Biochemist: A methionine, flanked by an isoleucine and a glutamate, marks the site on our target, a DsrE family protein from Thermodesulfobium.

The target sequence is: MSEKLVVTVTAGPDDPEKATFAFIMANTALIMEMDVTMIFQSNGIYNVTKGTYEHIKAVDHESIKEHVENFIENGGKLLACIPACISKEIPKDQLIDGVQMIKAGRALKEMMEADLVLNY

The starting minibinder, 81 residues long, is: SNKTAQKVAEEYKDEIFNELKKRFKGIFPKESDKQLEGFSQRTLNMLFKNAKERGEKQGAKTLEEYRAIVRKKARFTFSLV

The two are predicted to dock like this:
Amino acid sequence: MSEKLVVTVTAGPDDPEKATFAFIMANTALIMEMDVTMIFQSNGIYNVTKGTYEHIKAVDHESIKEHVENFIENGGKLLACIPACISKEIPKDQLIDGVQMIKAGRALKEMMEADLVLNY
Amino acid sequence: SNKTAQKVAEEYKDEIFNELKKRFKGIFPKESDKQLEGFSQRTLNMLFKNAKERGEKQGAKTLEEYRAIVRKKARFTFSLV
């Protein structure tokens, strides 16, 4: 049975390097054959927003869009917290395809089932 | 096409496999050779699958277009492991 990693991400355009390192760890875990779920909260929601994630880029790293595309290609799961979407006025159709909107109960369930939880 | 993607995969498979195995050995120095080869082959298979799908989505036709995609995906993977 595969080990499970949950990565919570609160960094986005405000801290592109931290957001990028979250994806580096998530994508590395997929390569190591872990089941990986990313949960976006606060400014982290912009990492999965159309028209925004293309422009989140740390020096010497690929854009968040490139990291997200690789993550999806390798079977990663993307979850976005509803309160962040409401407060930032981001409706579901502005999120990239494949993102599921969730509440806190689901976020905690994912974390409780994980073998490892990383927070960015 | 499937034939074009397969030709590029055959062209790069040994080089990428050997580099993956070296890198997995660095991360898992006590792991058995069989397991390292397993990790390397599965990662390689996923890399080529993703390259083929990206090429089809982008309308890639030529060997050089597929080579560019494979090289980019290899660079990304090697930046992680």
């Amino acid at each position: 049975m595969s080990e499970k990693l949950v990565v919570t991400v609160t960094a986005g355009p405000d801290d592109p390097e931290k957001a990028t390192f979250a994806f580096i760890m998530a994508n590395t875990a997929l390569i190591m054959e872990m089941d990986v779920t990313m949960i976006f909260q606060s400014n982290g929601i912009y990492n999965v927003t159309k028209g925004t994630y293309e422009h989140i880029k740390a020096v010497d790293h690929e854009s968040i869009k490139e990291h997200v595309e690789n993550f999806i290609e390798n079977g990663g799961k993307l979850l976005a917290c509803i309160p962040a979407c409401i407060s930032k006025e981001i409706p579901k159709d502005q999120l990239i395809d494949g993102v599921q909107m969730i509440k806190a109960g689901r976020a905690l369930k994912e974390m409780m089932e994980a073998d490892l939880v990383l927070n960015y | 096409s499937n034939k074009t993607a397969q030709k590029v995969a055959e062209e790069y498979k040994d080089e990428i496999f050997n580099e993956l195995k070296k890198r997995f050995k660095g991360i898992f120095p006590k792991e058995s050779d069989k397991q390292l080869e397993g990790f390397s082959q599965r990662t390689l298979n996923m890399l080529f699958k993703n390259a083929k799908e990206r090429g089809e989505k982008q309308g890639a036709k030529t060997l050089e277009e597929y080579r560019a995609i494979v090289r980019k995906k290899a660079r990304f993977t090697f930046s992680l492991v």

How do they meet?

Structural biologist: The structures are modelled, so every effect on binding is a prediction too, not a measurement. Hydrophobic binder side chains cover the target's M32 and I31, while basic ones face its E33, E66, E69 and E73. Each candidate is compared with the parent, the best design so far.

Biochemist: Suppose I claim that F24Y binds better than the parent. Do you agree?

Structural biologist: I disagree; it's predicted to be about equal, so the parent stays. In binder helix 1, F24 rests against target I31. Tyrosine shifts to target M32, and binder V81 loses touch with I31. Either ring seems acceptable here.

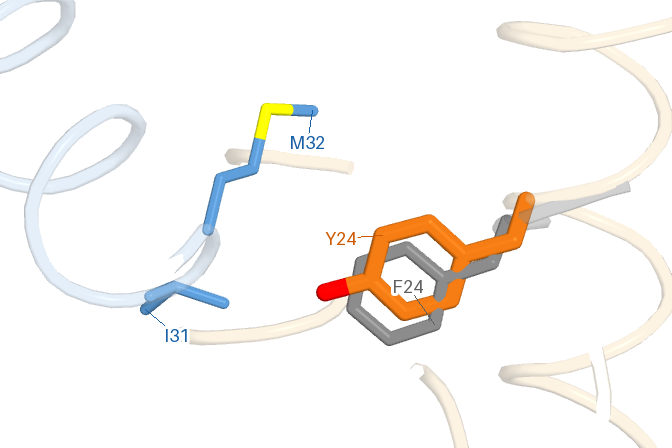
F24Y beside target I31 and M32, with the old side chain gray, the new one orange and target residues blue. Here and below, any dashes link polar atoms that lie close in one sampled model; some don't hold up in repeat predictions, and the text doesn't count them.

Biochemist: Before I order K73Q, does it hurt binding?

Structural biologist: Yes, predicted binding suffers badly. From helix 3, K73 hydrogen-bonds to target N70 and forms a salt bridge with target E73. The glutamine candidate has no reliable pose, but the lost charge may matter in this parent.

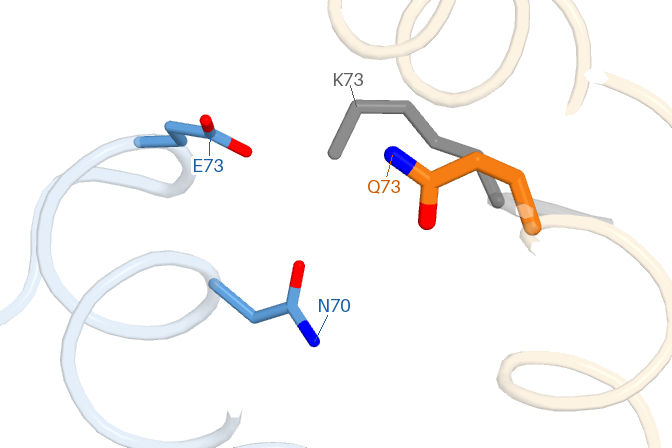
K73Q with target N70 and E73.

Biochemist: How does F24E alter recognition of the target?

Structural biologist: Modelled recognition worsens, and the binder's placement becomes uncertain. A carboxylate is presumably a poor substitute for an aromatic ring against the target's nonpolar I31.

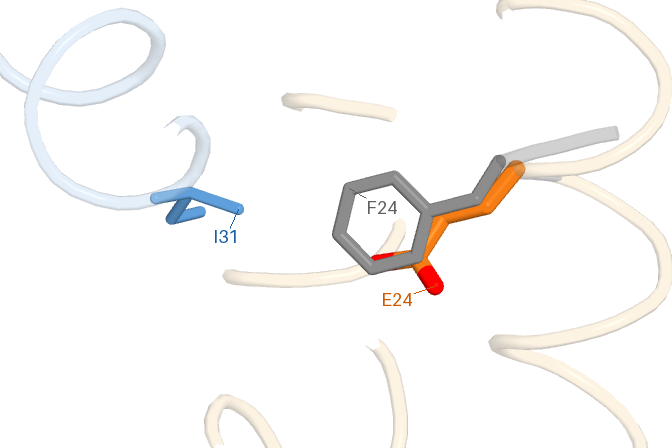
F24E beside target I31.

Biochemist: Would I27V count as an affinity-maturing swap?

Structural biologist: No, predicted affinity stays flat, and I27 is kept. This helix 1 residue lies against target M32, which the shorter valine only grazes. Binder V81 also leaves target I31, apparently at little cost.

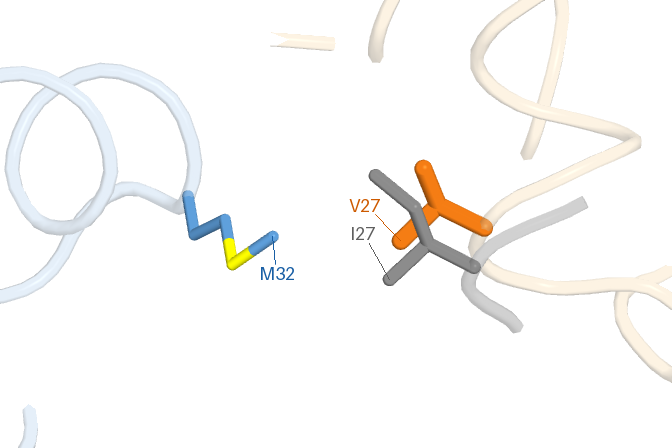
I27V beside target M32.

Biochemist: Is the F76T candidate a poorer binder than the parent?

Structural biologist: Yes, it's computed to be far poorer. In helix 3, F76 nestles against target N27, H67 and N70. No dependable pose emerges with threonine, which is probably too small to cover that surface.

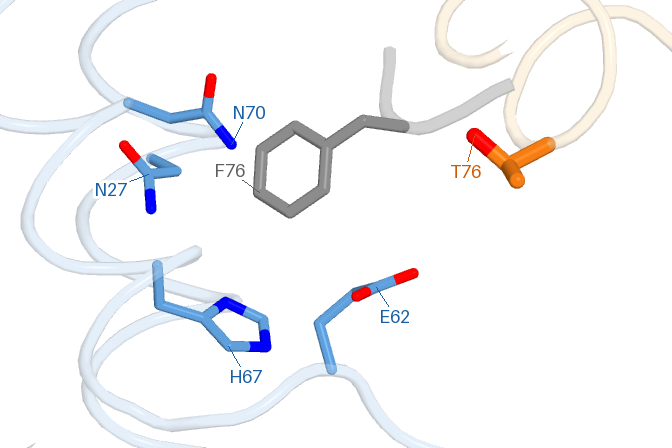
F76T laid onto the parent's pose, with target N27, E62, H67 and N70.

Biochemist: Does T43R make this a weaker binder?

Structural biologist: No, a stronger one by prediction, and it becomes the parent. T43, in helix 2, hardly reaches target I31. Arginine lies against it and hydrogen-bonds to target N74, suggesting that a long stem with a polar tip suits this spot. The gain comes although binder I27 leaves target M32 and binder R54 loses its bridges to target E66 and E69.

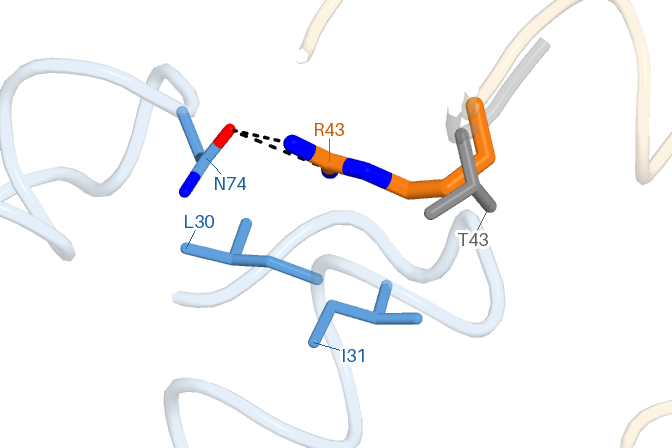
T43R with target L30, I31 and N74.

Biochemist: Say I claim that R43M improves on this new parent. Agree or disagree?

Structural biologist: Disagree; it's expected to bind far worse, and it has no trustworthy pose. Methionine might suit target I31, but it cannot replace arginine's charge or its hydrogen bond to target N74.

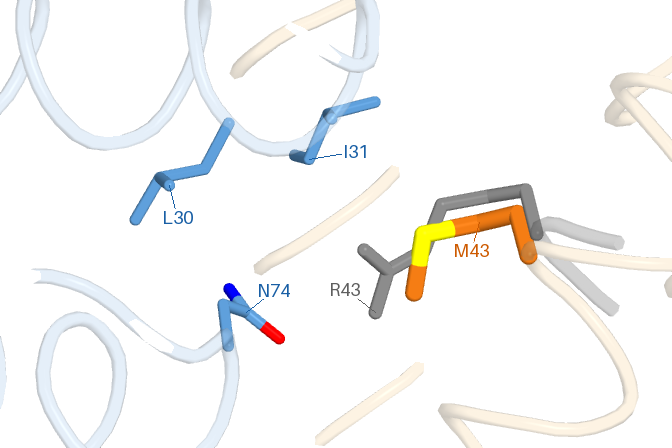
R43M with target L30, I31 and N74.

Biochemist: Before R54N goes on the order sheet, does it harm binding?

Structural biologist: No, it's essentially neutral in the predictions, and R54 stays. This helix 2 residue trades its salt bridge with target E73 for a hydrogen bond to the same glutamate, which may be compensation enough.

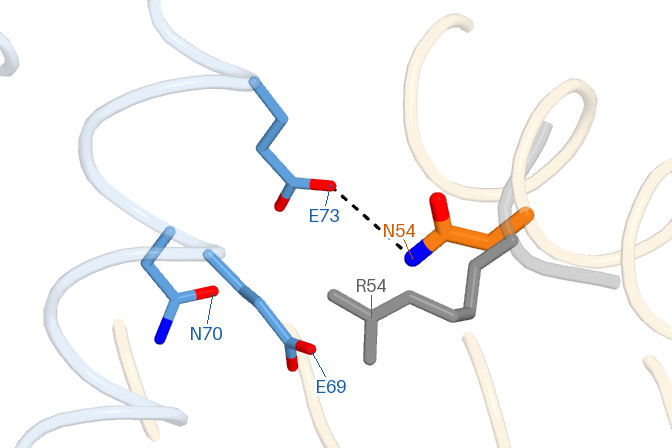
R54N with target E69, N70 and E73.

Biochemist: What does N50Y do to recognition?

Structural biologist: Predicted recognition worsens. N50, in helix 2, sits against target E73 and hydrogen-bonds to target N74. Tyrosine touches both but bonds to the E73 backbone instead, so the link to N74 may be the more valuable one.

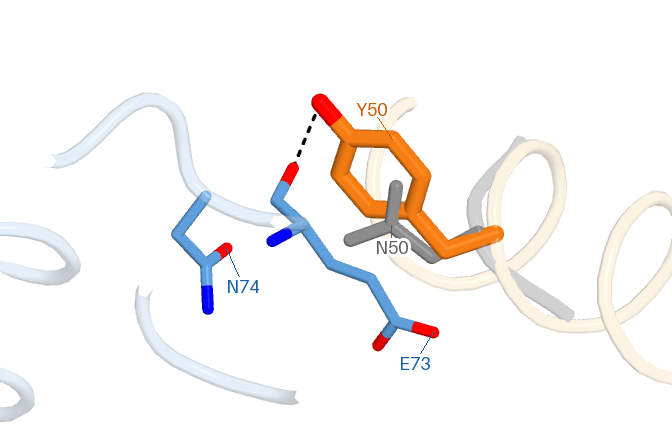
N50Y with target E73 and N74.

Biochemist: Would T77F mature affinity?

Structural biologist: No, it erodes computed affinity. In helix 3, T77 only brushes target I31, whereas phenylalanine presses against it. Binder M46 also gains contact with target N74, but binder R43 gives up its N74 hydrogen bond and pairs with target E33. The ring may be crowding R43 out of a better arrangement.

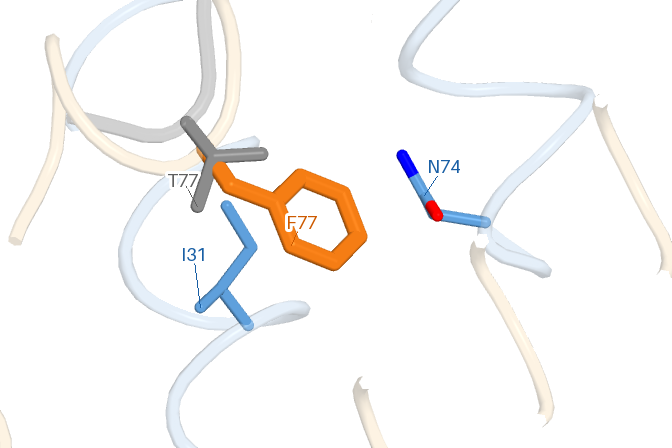
T77F with target I31 and N74.

Biochemist: Is R42H a poorer binder than the parent?

Structural biologist: Yes, it's predicted to be poorer. The salt bridge from R42, in helix 2, to target E33 gives way to packing and a hydrogen bond. Histidine is mostly uncharged, which may explain the drop, though other contacts shift too: binder L80 leaves target I24, for example, while binder R43 picks up a bridge to E33.

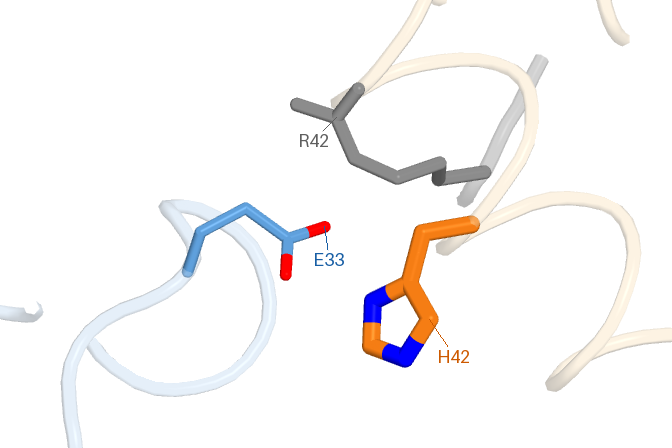
R42H beside target E33.

Biochemist: Does F76E weaken the binder?

Structural biologist: Yes, it's modelled as much weaker, with no settled pose. The ring's packing against target N27 and N70 is presumably lost, as with threonine, and a negative charge near target E66 could add repulsion.

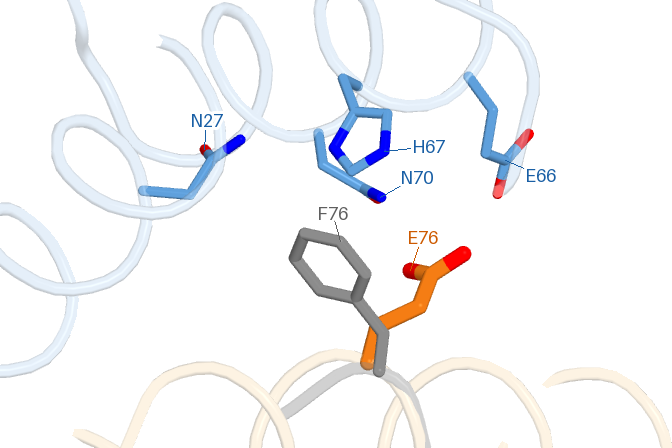
F76E laid onto the parent's pose, with target N27, E66, H67 and N70.

Biochemist: Suppose I claim that K57R binds better than the parent. Do you agree?

Structural biologist: I agree, it's predicted to bind better, and it joins T43R in the parent. K57, in helix 2, has no lasting target contact, while arginine forms a salt bridge with target E73, perhaps helped by its broader charged tip. Binder R54 also regains target E66 and E69, and binder F39 meets target M32.

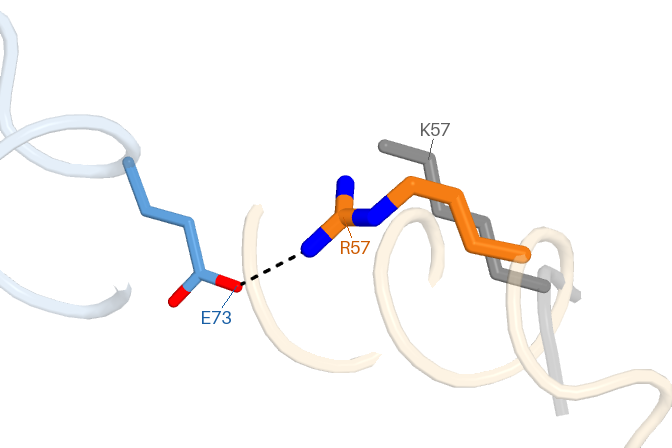
K57R beside target E73.

Biochemist: Before I order F39R, does it hurt binding?

Structural biologist: No, it's predicted to help greatly, and this candidate becomes the parent. In helix 2, F39 leans on target M32 and E33. Arginine instead hydrogen-bonds to the M32 backbone and forms a salt bridge with E33. It likely satisfies oxygens that the ring could only cover.

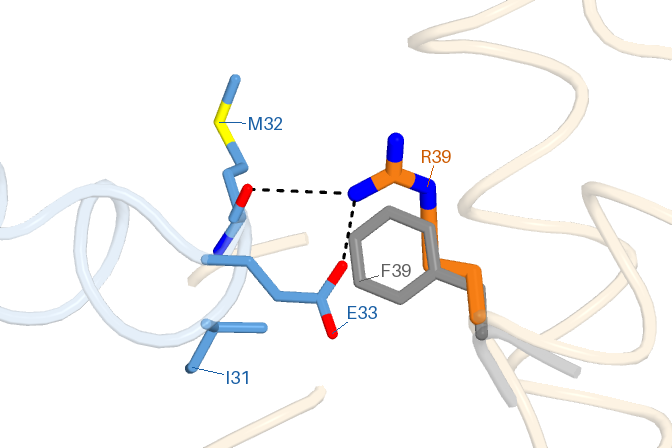
F39R with target I31, M32 and E33.

Biochemist: How does K73I change recognition?

Structural biologist: Computed recognition is about unchanged, so K73 stays. Isoleucine loses lysine's links to target N70 and E73, and binder R54 lets go of target E66. These contacts don't explain why K73Q fares so much worse. The parents differ, and the added arginines, especially R57 on target E73, may make the lysine dispensable.

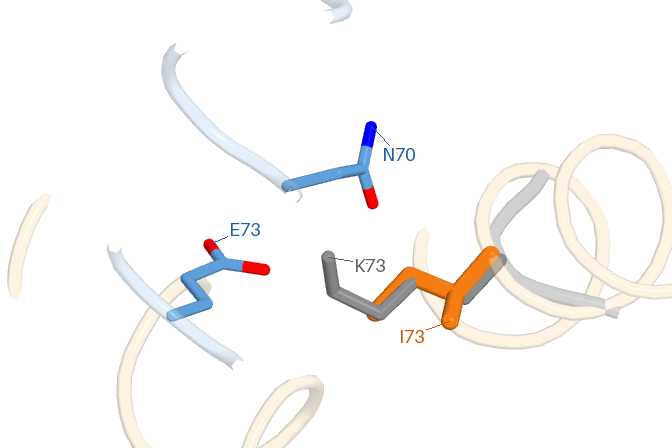
K73I with target N70 and E73.

Biochemist: Would you call N50R affinity-maturing?

Structural biologist: No, it sharply erodes predicted affinity. Like tyrosine, arginine bonds to the backbone of target E73 and forfeits the hydrogen bond to target N74. Binder R54 also loses target E66, E69 and N70, possibly because a bulky positive neighbour displaces it.

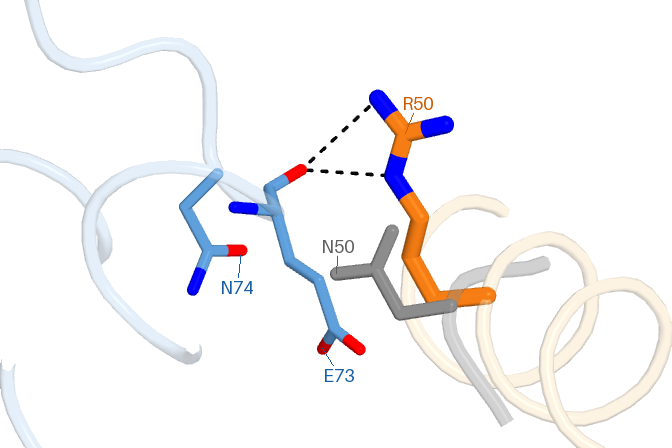
N50R with target E73 and N74.

Biochemist: Does R43L make the binder weaker?

Structural biologist: Yes, it's predicted to be weaker. Leucine keeps contact with target I31 but cannot hydrogen-bond to target N74. Among other shifts, binder F24 leaves I31 and binder R39 loses the backbone of target M32. As with methionine, hydrophobic bulk alone seems insufficient.

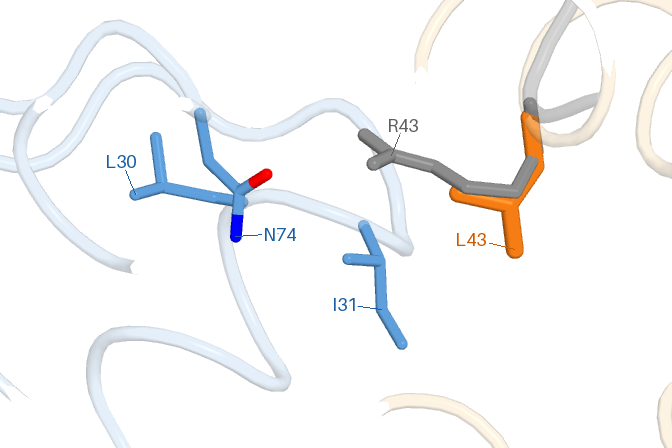
R43L with target L30, I31 and N74.

Biochemist: Which design comes out best overall?

Structural biologist: T43R+K57R+F39R, which is predicted to bind far better than the start and has a confidently modelled interface.

Its sequence is: SNKTAQKVAEEYKDEIFNELKKRFKGIFPKESDKQLEGRSQRRLNMLFKNAKERGERQGAKTLEEYRAIVRKKARFTFSLV

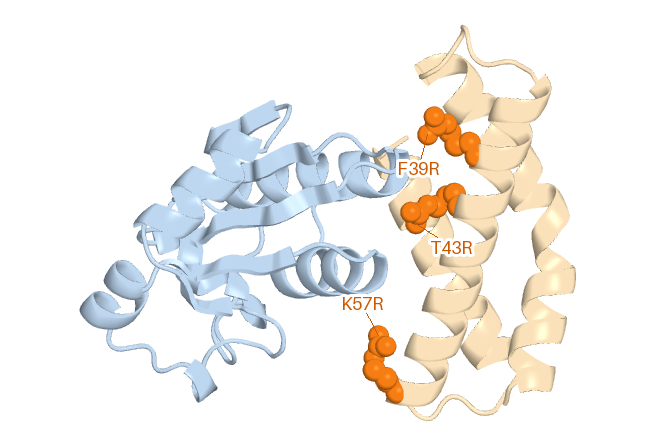
The final complex, with the target pale blue, the binder pale orange and the side chains from T43R+K57R+F39R as orange spheres.

Biochemist: So what does this target want from a binder?

Structural biologist: The predictions favor a hydrophobic centre edged with well-placed positive charge. Binder F24, I27, F28, L80 and V81 cover the patch around target I31 and M32, while F76 lays its ring against target N27, H67 and N70. On binder helix 2, arginine is favored at 39 and 42 for target E33, at 43 for target I31 and N74, and at 57 for target E73. Position 50 does best with the small, polar asparagine that bonds to target N74.

Binder R54, K72 and K73 also meet target glutamates, although 54 tolerates asparagine and the need for K73 appears to depend on context. The predictions argue against small or acidic replacements at binder position 76, glutamate at 24, histidine at 42, purely hydrophobic side chains at 43, and extra bulk at 50 or 77.